# Substitutions in a minibinder against an Mrr domain protein

The target is a restriction endonuclease type IV Mrr domain-containing protein from Thermoprotei.

Target sequence: MIGELLNEVLRELEKLGFRVTCGAKLRGASGYEHVFEALIEEPERGTVAVIKASERVGTEHVLPLLAHRIDLRVQEVVIARYVEREAKQLLEAAGMRIVKVNTTTKASDVAKLLCEMLKGRERLNSDGL

Starting minibinder sequence: MKKEIRRILRIFASIFESGDYDEEGLIEELQEAFSALGLDFSEEALRLLIKLAKKNKDTFKQLMGILGAAIEAAEEEEEKEEEQ

Folding the sequences together gives this model.
């Protein structure tokens, strides 16, 4: 179920100009191979985010996800149906974005949100206003 | 990067080995080290992280192992550049 939603989201992201790869593996500086449901790229920026998708995200996921943030130095987006309160607090503090979804969530709405996160964040940081 | 990672490893090693430590001082040090890596944890978040690390000691050791390997890889790259 969440995998079908993710596939639709990835297709919507391609329409918005991103290059997406399903089932990505990225080797970190440690030599450890990190596995993600998707990798998102822009032509001029390269990798702009990785996506982790899970029905449930709990405290047992926090330390491994933090290791990803340190070892790979990429933006992580977590798409989940259920996220425990303490896990959410720590993951957001680590700079990860969490998108909570349900059975009625539209893939186009998720893709628009992700597009705004990735492009709007770059624009704000670039300009420094 | 490897300097900040080493500091983080030393801080957590101190927390696990000592029962009587200056938690406020270590949290401040940890906050600085993570901030240099681009991670701006609040004190509250760091207290929760420490709690989780203590509760999940085996998982935390895996994290420390990954970070230690990242330091070793960075040192190998520095050696190649210096030899050229």

Every structure and binding effect described here is computed, not measured.

## Trial 1: Position 62

The first substitution is glutamine 62 to tyrosine, in the binder's fourth helix, where Gln62 has no consistent contact with the target. Computed binding goes up sharply. Tyr62 lies against target Pro64 and Ala67 and hydrogen-bonds to target His68. The ring probably covers a nonpolar patch while its hydroxyl reaches a polar partner. This variant becomes the working design.

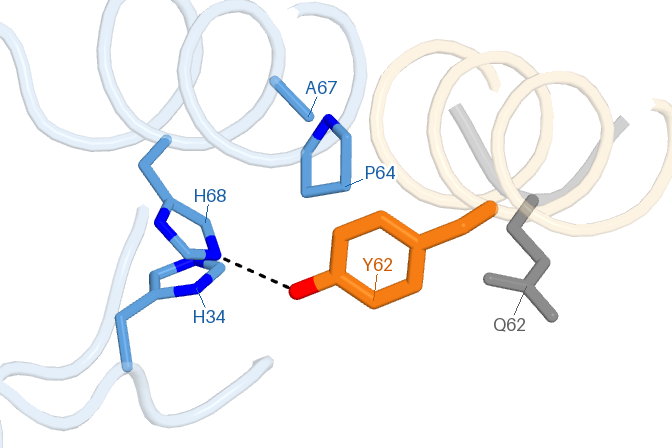
Glutamine 62 to tyrosine near target His34, Pro64, Ala67 and His68, with the old side chain gray, the new one orange and target residues blue. Each close-up shows one of several predicted models, with close polar atoms joined by dashes; the text goes by what most predictions agree on, which may be fewer bonds.

## Trial 2: Positions 39, 49 and 60

This trial combines leucine 39 to phenylalanine, leucine 49 to tyrosine and phenylalanine 60 to histidine. Loop residue Leu39 touches target Arg69, Ile70 and Ala94, Leu49 in the third helix meets target Leu63, Leu66 and Leu90, and Phe60 grazes target Leu63.

Predicted affinity decreases greatly, and the set is dropped. The binder cannot be placed reliably, so its new contacts are unknown. Rings may crowd the leucine sites, but no single substitution can be blamed.

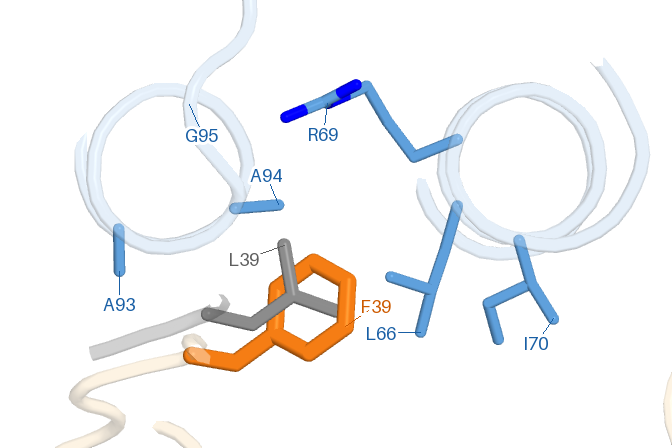
Leucine 39 to phenylalanine, with target Leu66, Arg69, Ile70 and Ala94.

## Trial 3: Position 62

Next comes tyrosine 62 to threonine, replacing the residue that contacts target Pro64, Ala67 and His68. The substitution is predicted to impair binding severely. Thr62 makes no lasting contact, and binder Leu49 and Ile66 lose some of theirs. Threonine has a hydroxyl too, but apparently lacks the reach and flat surface needed. Tyr62 stays.

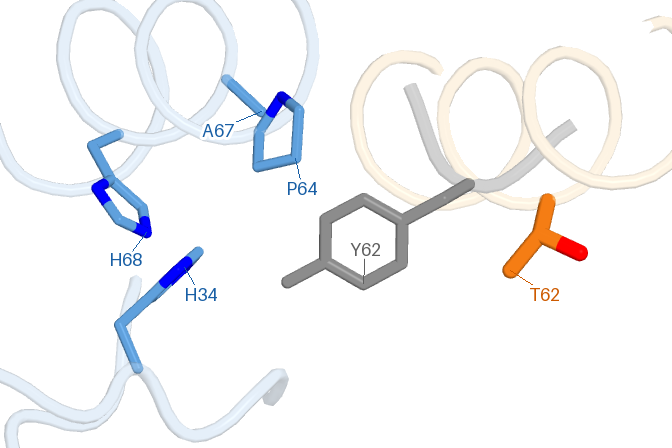
Tyrosine 62 to threonine, with target His34, Pro64, Ala67 and His68.

## Trial 4: Position 70

In the fourth helix, alanine 70 to valine alters a residue resting on the target loop at Ala29 and Ser30. Predicted affinity increases. Val70 has the same partners, so its extra methyl groups probably fill the space more snugly. It joins the working design.

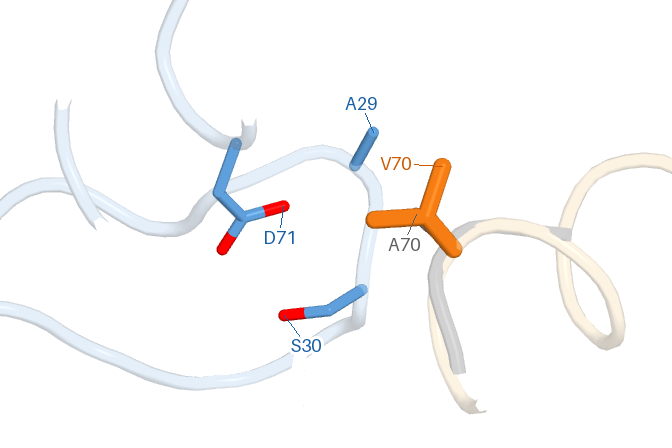
Alanine 70 to valine, with target Ala29, Ser30 and Asp71.

## Trial 5: Position 45

Alanine 45 to tryptophan changes a third-helix residue that only brushes target Gln89 and Leu90. Computed binding falls steeply. Trp45 contacts target Leu90 and Ala93 and hydrogen-bonds to the Leu90 backbone. However, binder Phe34 loses target Leu66, and binder Leu39 loses target Ile70 and Ala94. The bulky ring seems to pry its neighbors away, so Ala45 is kept.

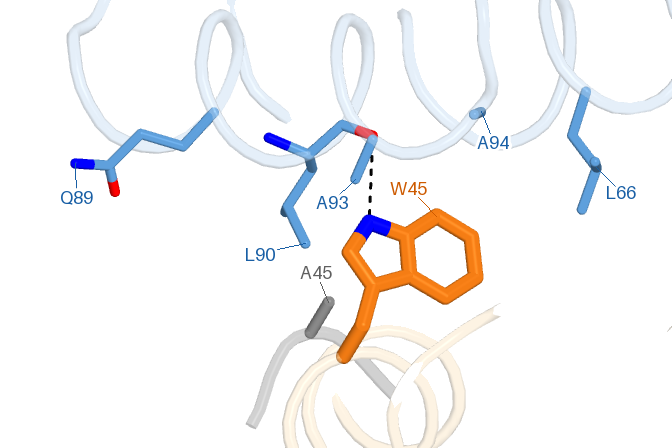
Alanine 45 to tryptophan, with target Gln89, Leu90, Ala93 and Ala94.

## Trial 6: Position 39

Leucine 39 to valine shortens the loop side chain that spans target Arg69, Ile70 and Ala94. A large decrease in predicted affinity follows. Of those partners, Val39 keeps only Ala94, suggesting that the site needs leucine's length and shape as well as its hydrophobicity. Leu39 remains.

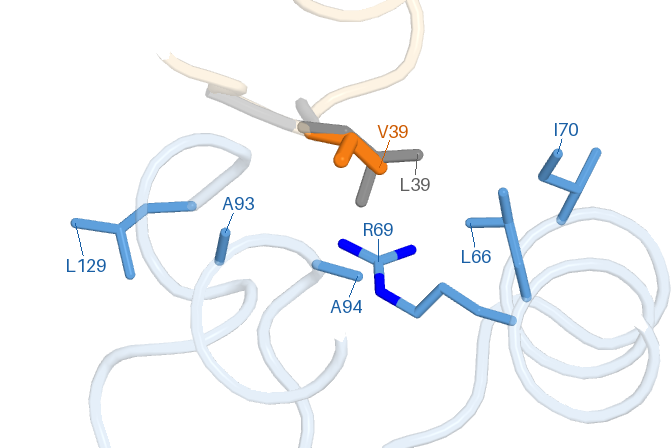
Leucine 39 to valine, with target Arg69, Ile70 and Ala94.

## Trial 7: Position 70

Valine 70 to asparagine puts an amide where the binder meets target Ala29 and Ser30. This is predicted to impair binding greatly. Asn70 trades target Ala29 for Tyr32, and distant binder contacts with target Leu63 and Ile70 disappear. Since alanine and valine both fare better, the site likely prefers a compact nonpolar group. Val70 is retained.

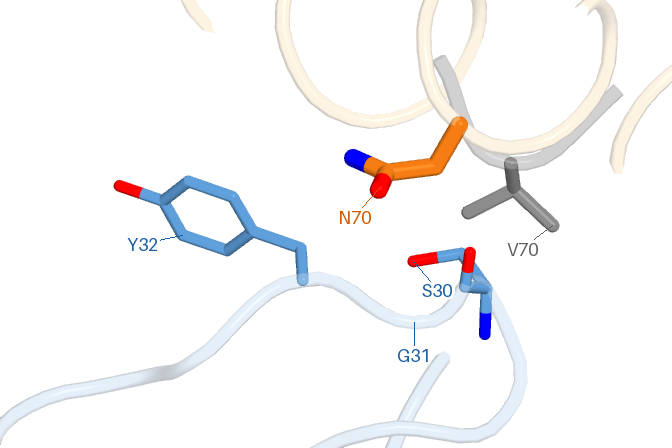
Valine 70 to asparagine, with the old binder laid onto the new pose beside target Ser30, Gly31 and Tyr32.

## Trial 8: Positions 49, 53 and 65

The substitutions are leucine 49 to aspartate, alanine 53 to valine and glycine 65 to phenylalanine. Leu49 sits among target Leu63, Leu66 and Leu90, Ala53 skims target Leu63, and Gly65 has no regular partner.

Computed binding goes down substantially, and none is adopted. Phe65 reaches target Tyr32, Val53 still skims target Leu63, and Asp49 keeps only faint contacts. A charge among leucines is a plausible cause, though it is not tested alone.

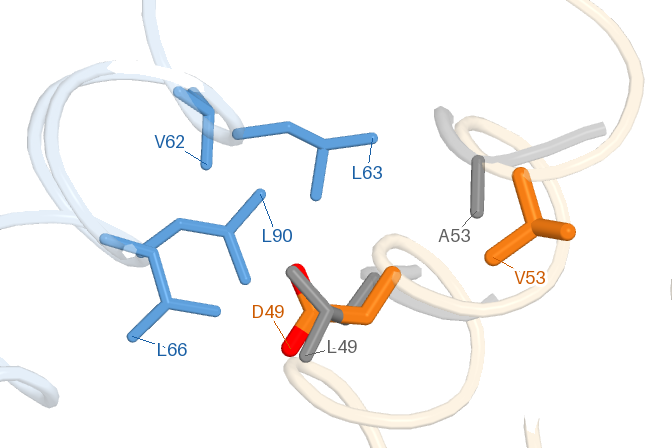
Leucine 49 to aspartate and alanine 53 to valine, with target Val62, Leu63, Leu66 and Leu90.

## Trial 9: Positions 34, 40 and 73

Phenylalanine 34 to leucine accompanies aspartate 40 to glutamate and alanine 73 to proline. Phe34, in the second helix, touches target Leu66, while Asp40 and Ala73 lightly brush target Ala93 and Ala29, respectively.

Predicted affinity decreases sharply, so the working design stands. Glu40 remains peripheral, Leu34 and Pro73 make no stable contacts, and binder Tyr62 loses its hydrogen bond to target His68. Proline may distort the fourth helix, or the missing ring may matter; the trial cannot separate these explanations.

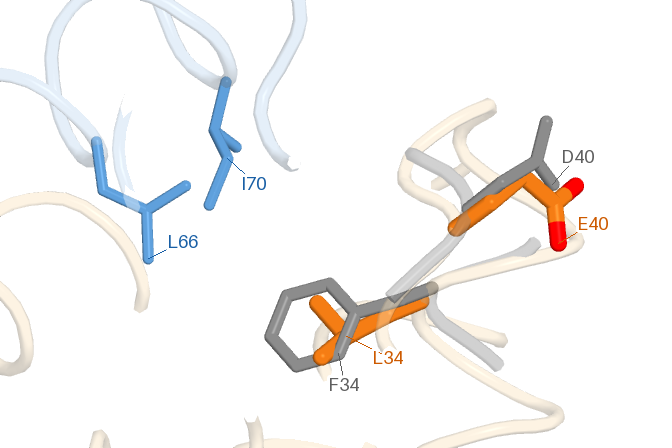
Phenylalanine 34 to leucine and aspartate 40 to glutamate, with target Leu66 and Ile70.

## Trial 10: Position 63

Leucine 63 to glutamine changes a fourth-helix residue that rests against target Ala67. The result is a large drop in computed binding. Gln63 touches target Leu63 and Pro64 as well as Ala67, but binder Leu49 and Thr59 lose target Leu63. Burying an amide on this nonpolar surface probably costs more than the added contact repays. The binder keeps its leucine.

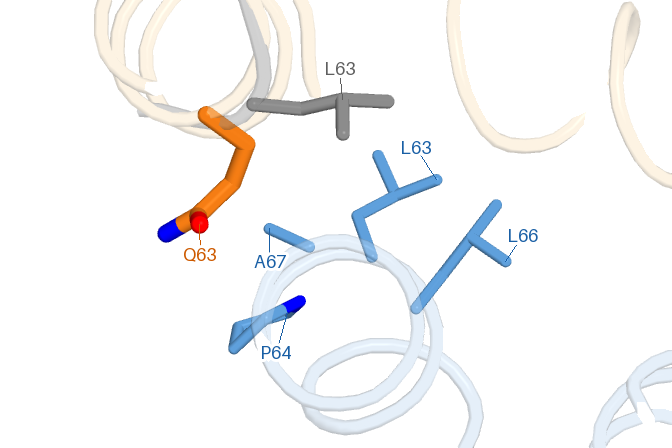
Leucine 63 to glutamine, with target Leu63, Pro64, Leu66 and Ala67.

## Trial 11: Position 65

Glycine 65 to aspartate adds a side chain at a fourth-helix position with no persistent target contact. It is predicted to improve binding and is carried forward. Asp65 only grazes target Tyr32, which binder Ala69 now contacts too. Replacing flexible glycine may steady the helix, although the contacts alone offer little explanation.

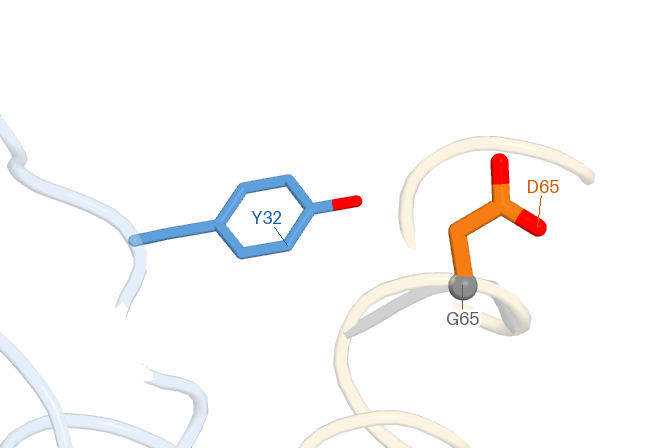
Glycine 65 to aspartate, with target Tyr32.

## Trial 12: Position 40

Aspartate 40 to asparagine removes a charge from a loop residue that just skims target Ala93. Predicted affinity is essentially unchanged. Asn40 makes the same marginal contact, suggesting that charge matters little here. The working design keeps Asp40.

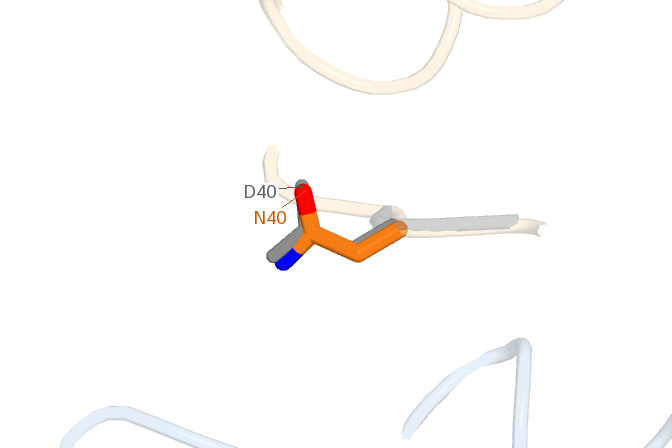
Aspartate 40 to asparagine, with no target residue close enough to be drawn.

## Trial 13: Position 59

Threonine 59 to arginine lengthens a fourth-helix side chain touching target Leu63 and Pro64. Computed binding stays about level. Arg59 preserves both contacts and hydrogen-bonds to the backbone of target Glu60. The cost of ordering a flexible side chain may cancel that gain, and the substitution is not adopted.

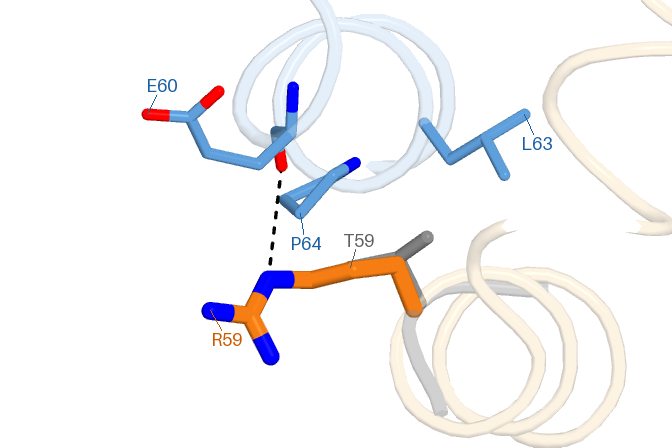
Threonine 59 to arginine, with target Glu60, Leu63 and Pro64.

## Trial 14: Positions 40, 52 and 73

This trial joins aspartate 40 to asparagine, leucine 52 to valine and alanine 73 to arginine. Leu52, in the third helix, contacts target Thr59 and Val62, while Asp40 and Ala73 only graze target Ala93 and Ala29, respectively.

Computed binding goes up, and all three enter the working design. Val52 touches target Thr59 and Leu90, Arg73 extends along target Ser30 and Gly31, and binder Asn56 gains target Glu60. Asn40 stays marginal and was neutral alone, so the benefit probably comes from a closer fit at 52, longer reach at 73, or both.

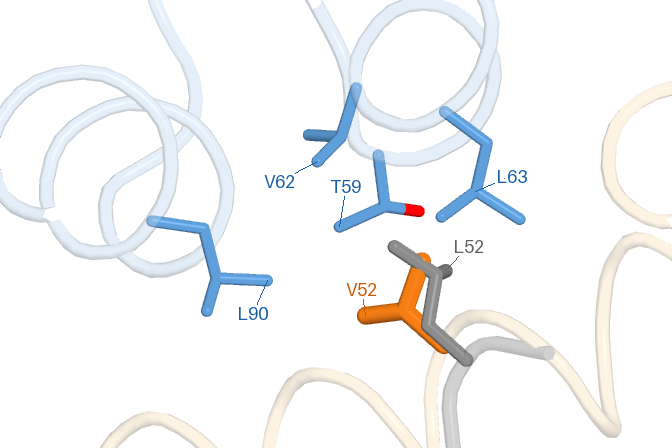
Leucine 52 to valine, with target Thr59, Val62, Leu63 and Leu90.

## Trial 15: Positions 37, 63 and 66

Leucine 37 to methionine is combined with leucine 63 to valine and isoleucine 66 to tyrosine. Leu37 brushes target Arg73, the binder's Leu63 touches target Ala67, and Ile66 meets target Tyr32, Ala67 and Asp71.

Together they are predicted to impair binding severely, and are discarded. Met37 reaches target Ile70, Val63 shifts to target Leu63 and Pro64, and Tyr66 hydrogen-bonds to target His34 and Asp71. Meanwhile, binder Tyr62 loses contact with target Ala67 and a hydrogen bond it had been making to target His34. The tyrosines may compete, but the shorter Val63 could also be responsible.

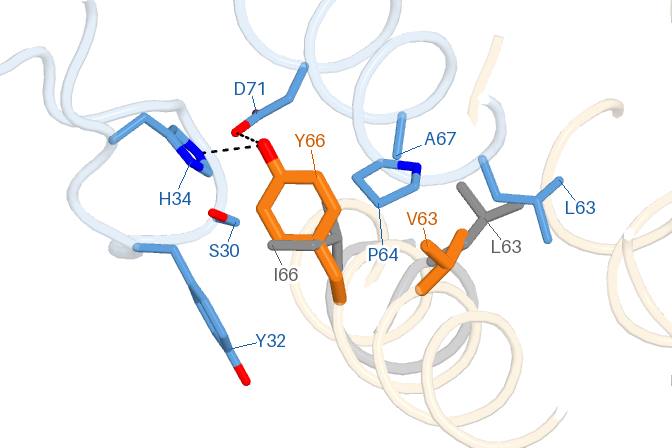
Isoleucine 66 to tyrosine and leucine 63 to valine, with target Tyr32, His34, Leu63, Pro64, Ala67 and Asp71.

## Trial 16: Position 40

Asparagine 40 to proline constrains the loop where it skirts target Ala93. Predicted affinity hardly moves. Pro40 is equally peripheral, and although binder Phe34 and Phe41 gain target Leu66, no clear benefit results. The position appears tolerant, and Asn40 stays.

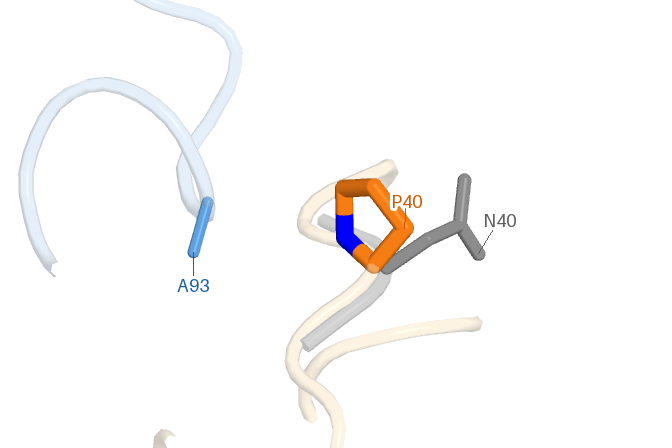
Asparagine 40 to proline, with target Ala93.

## Trial 17: Position 66

Isoleucine 66 to arginine introduces a charge beside target Tyr32, Ala67 and Asp71. Computed binding is about the same. Arg66 keeps target Tyr32 and Ala67 but loses Asp71 instead of forming a salt bridge with it. Its aliphatic stem probably stands in for isoleucine, which is retained.

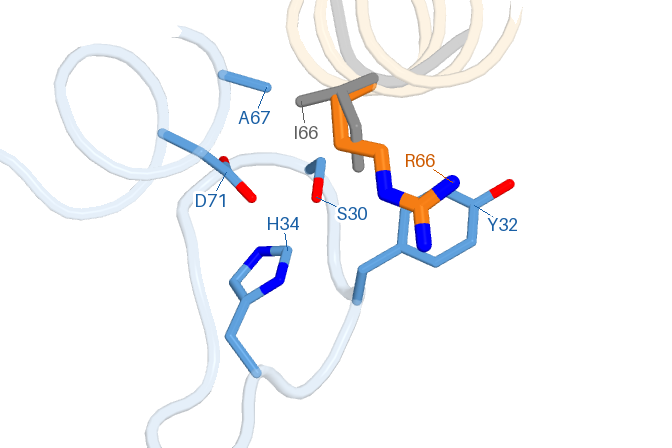
Isoleucine 66 to arginine, with target Tyr32, His34, Ala67 and Asp71.

## The final design and what the target wants

The best design comes from trial 14 and carries Asn40, Val52, Tyr62, Asp65, Val70 and Arg73. It is predicted to bind far better than the starting design, with a confidently modelled interface.

Final sequence: MKKEIRRILRIFASIFESGDYDEEGLIEELQEAFSALGLNFSEEALRLLIKVAKKNKDTFKYLMDILGAVIERAEEEEEKEEEQ

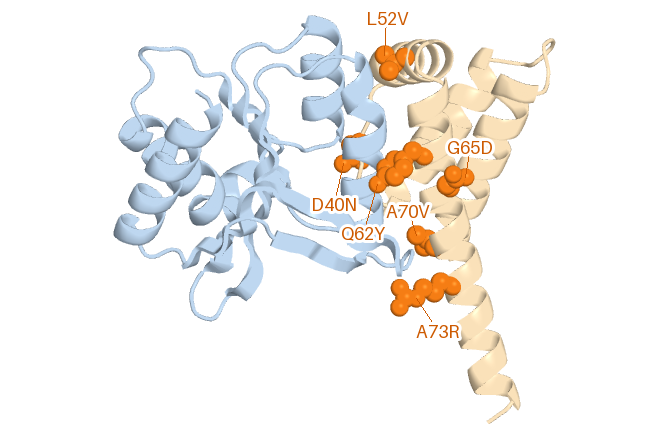
The final complex, with the target pale blue, the binder pale orange and side chains that differ from the start as orange spheres.

The predictions favor hydrophobic coverage of the target's helical surface around Leu63, Leu66, Ala67, Ile70, Leu90 and Ala94. Binder Leu39, Phe41, Leu48, Leu49, Leu63 and Leu67 supply much of it, and single substitutions support keeping leucine at 39 and 63. At binder position 62, they favor tyrosine, whose ring covers target Pro64 and Ala67 while it hydrogen-bonds to target His34 and His68.

Near the target's Ala29 to Tyr32 stretch, compact nonpolar valine is preferred at binder position 70, and aspartate over glycine at 65. Val52 and Arg73 are supported only in combination. Binder position 40 is permissive, and 59 and 66 accept arginine without predicted gain.

The predictions argue against shortening binder residues 39 or 62, placing amides at 63 or 70, and forcing a large ring into 45. They also discourage chasing new hydrogen bonds at the expense of existing hydrophobic contacts.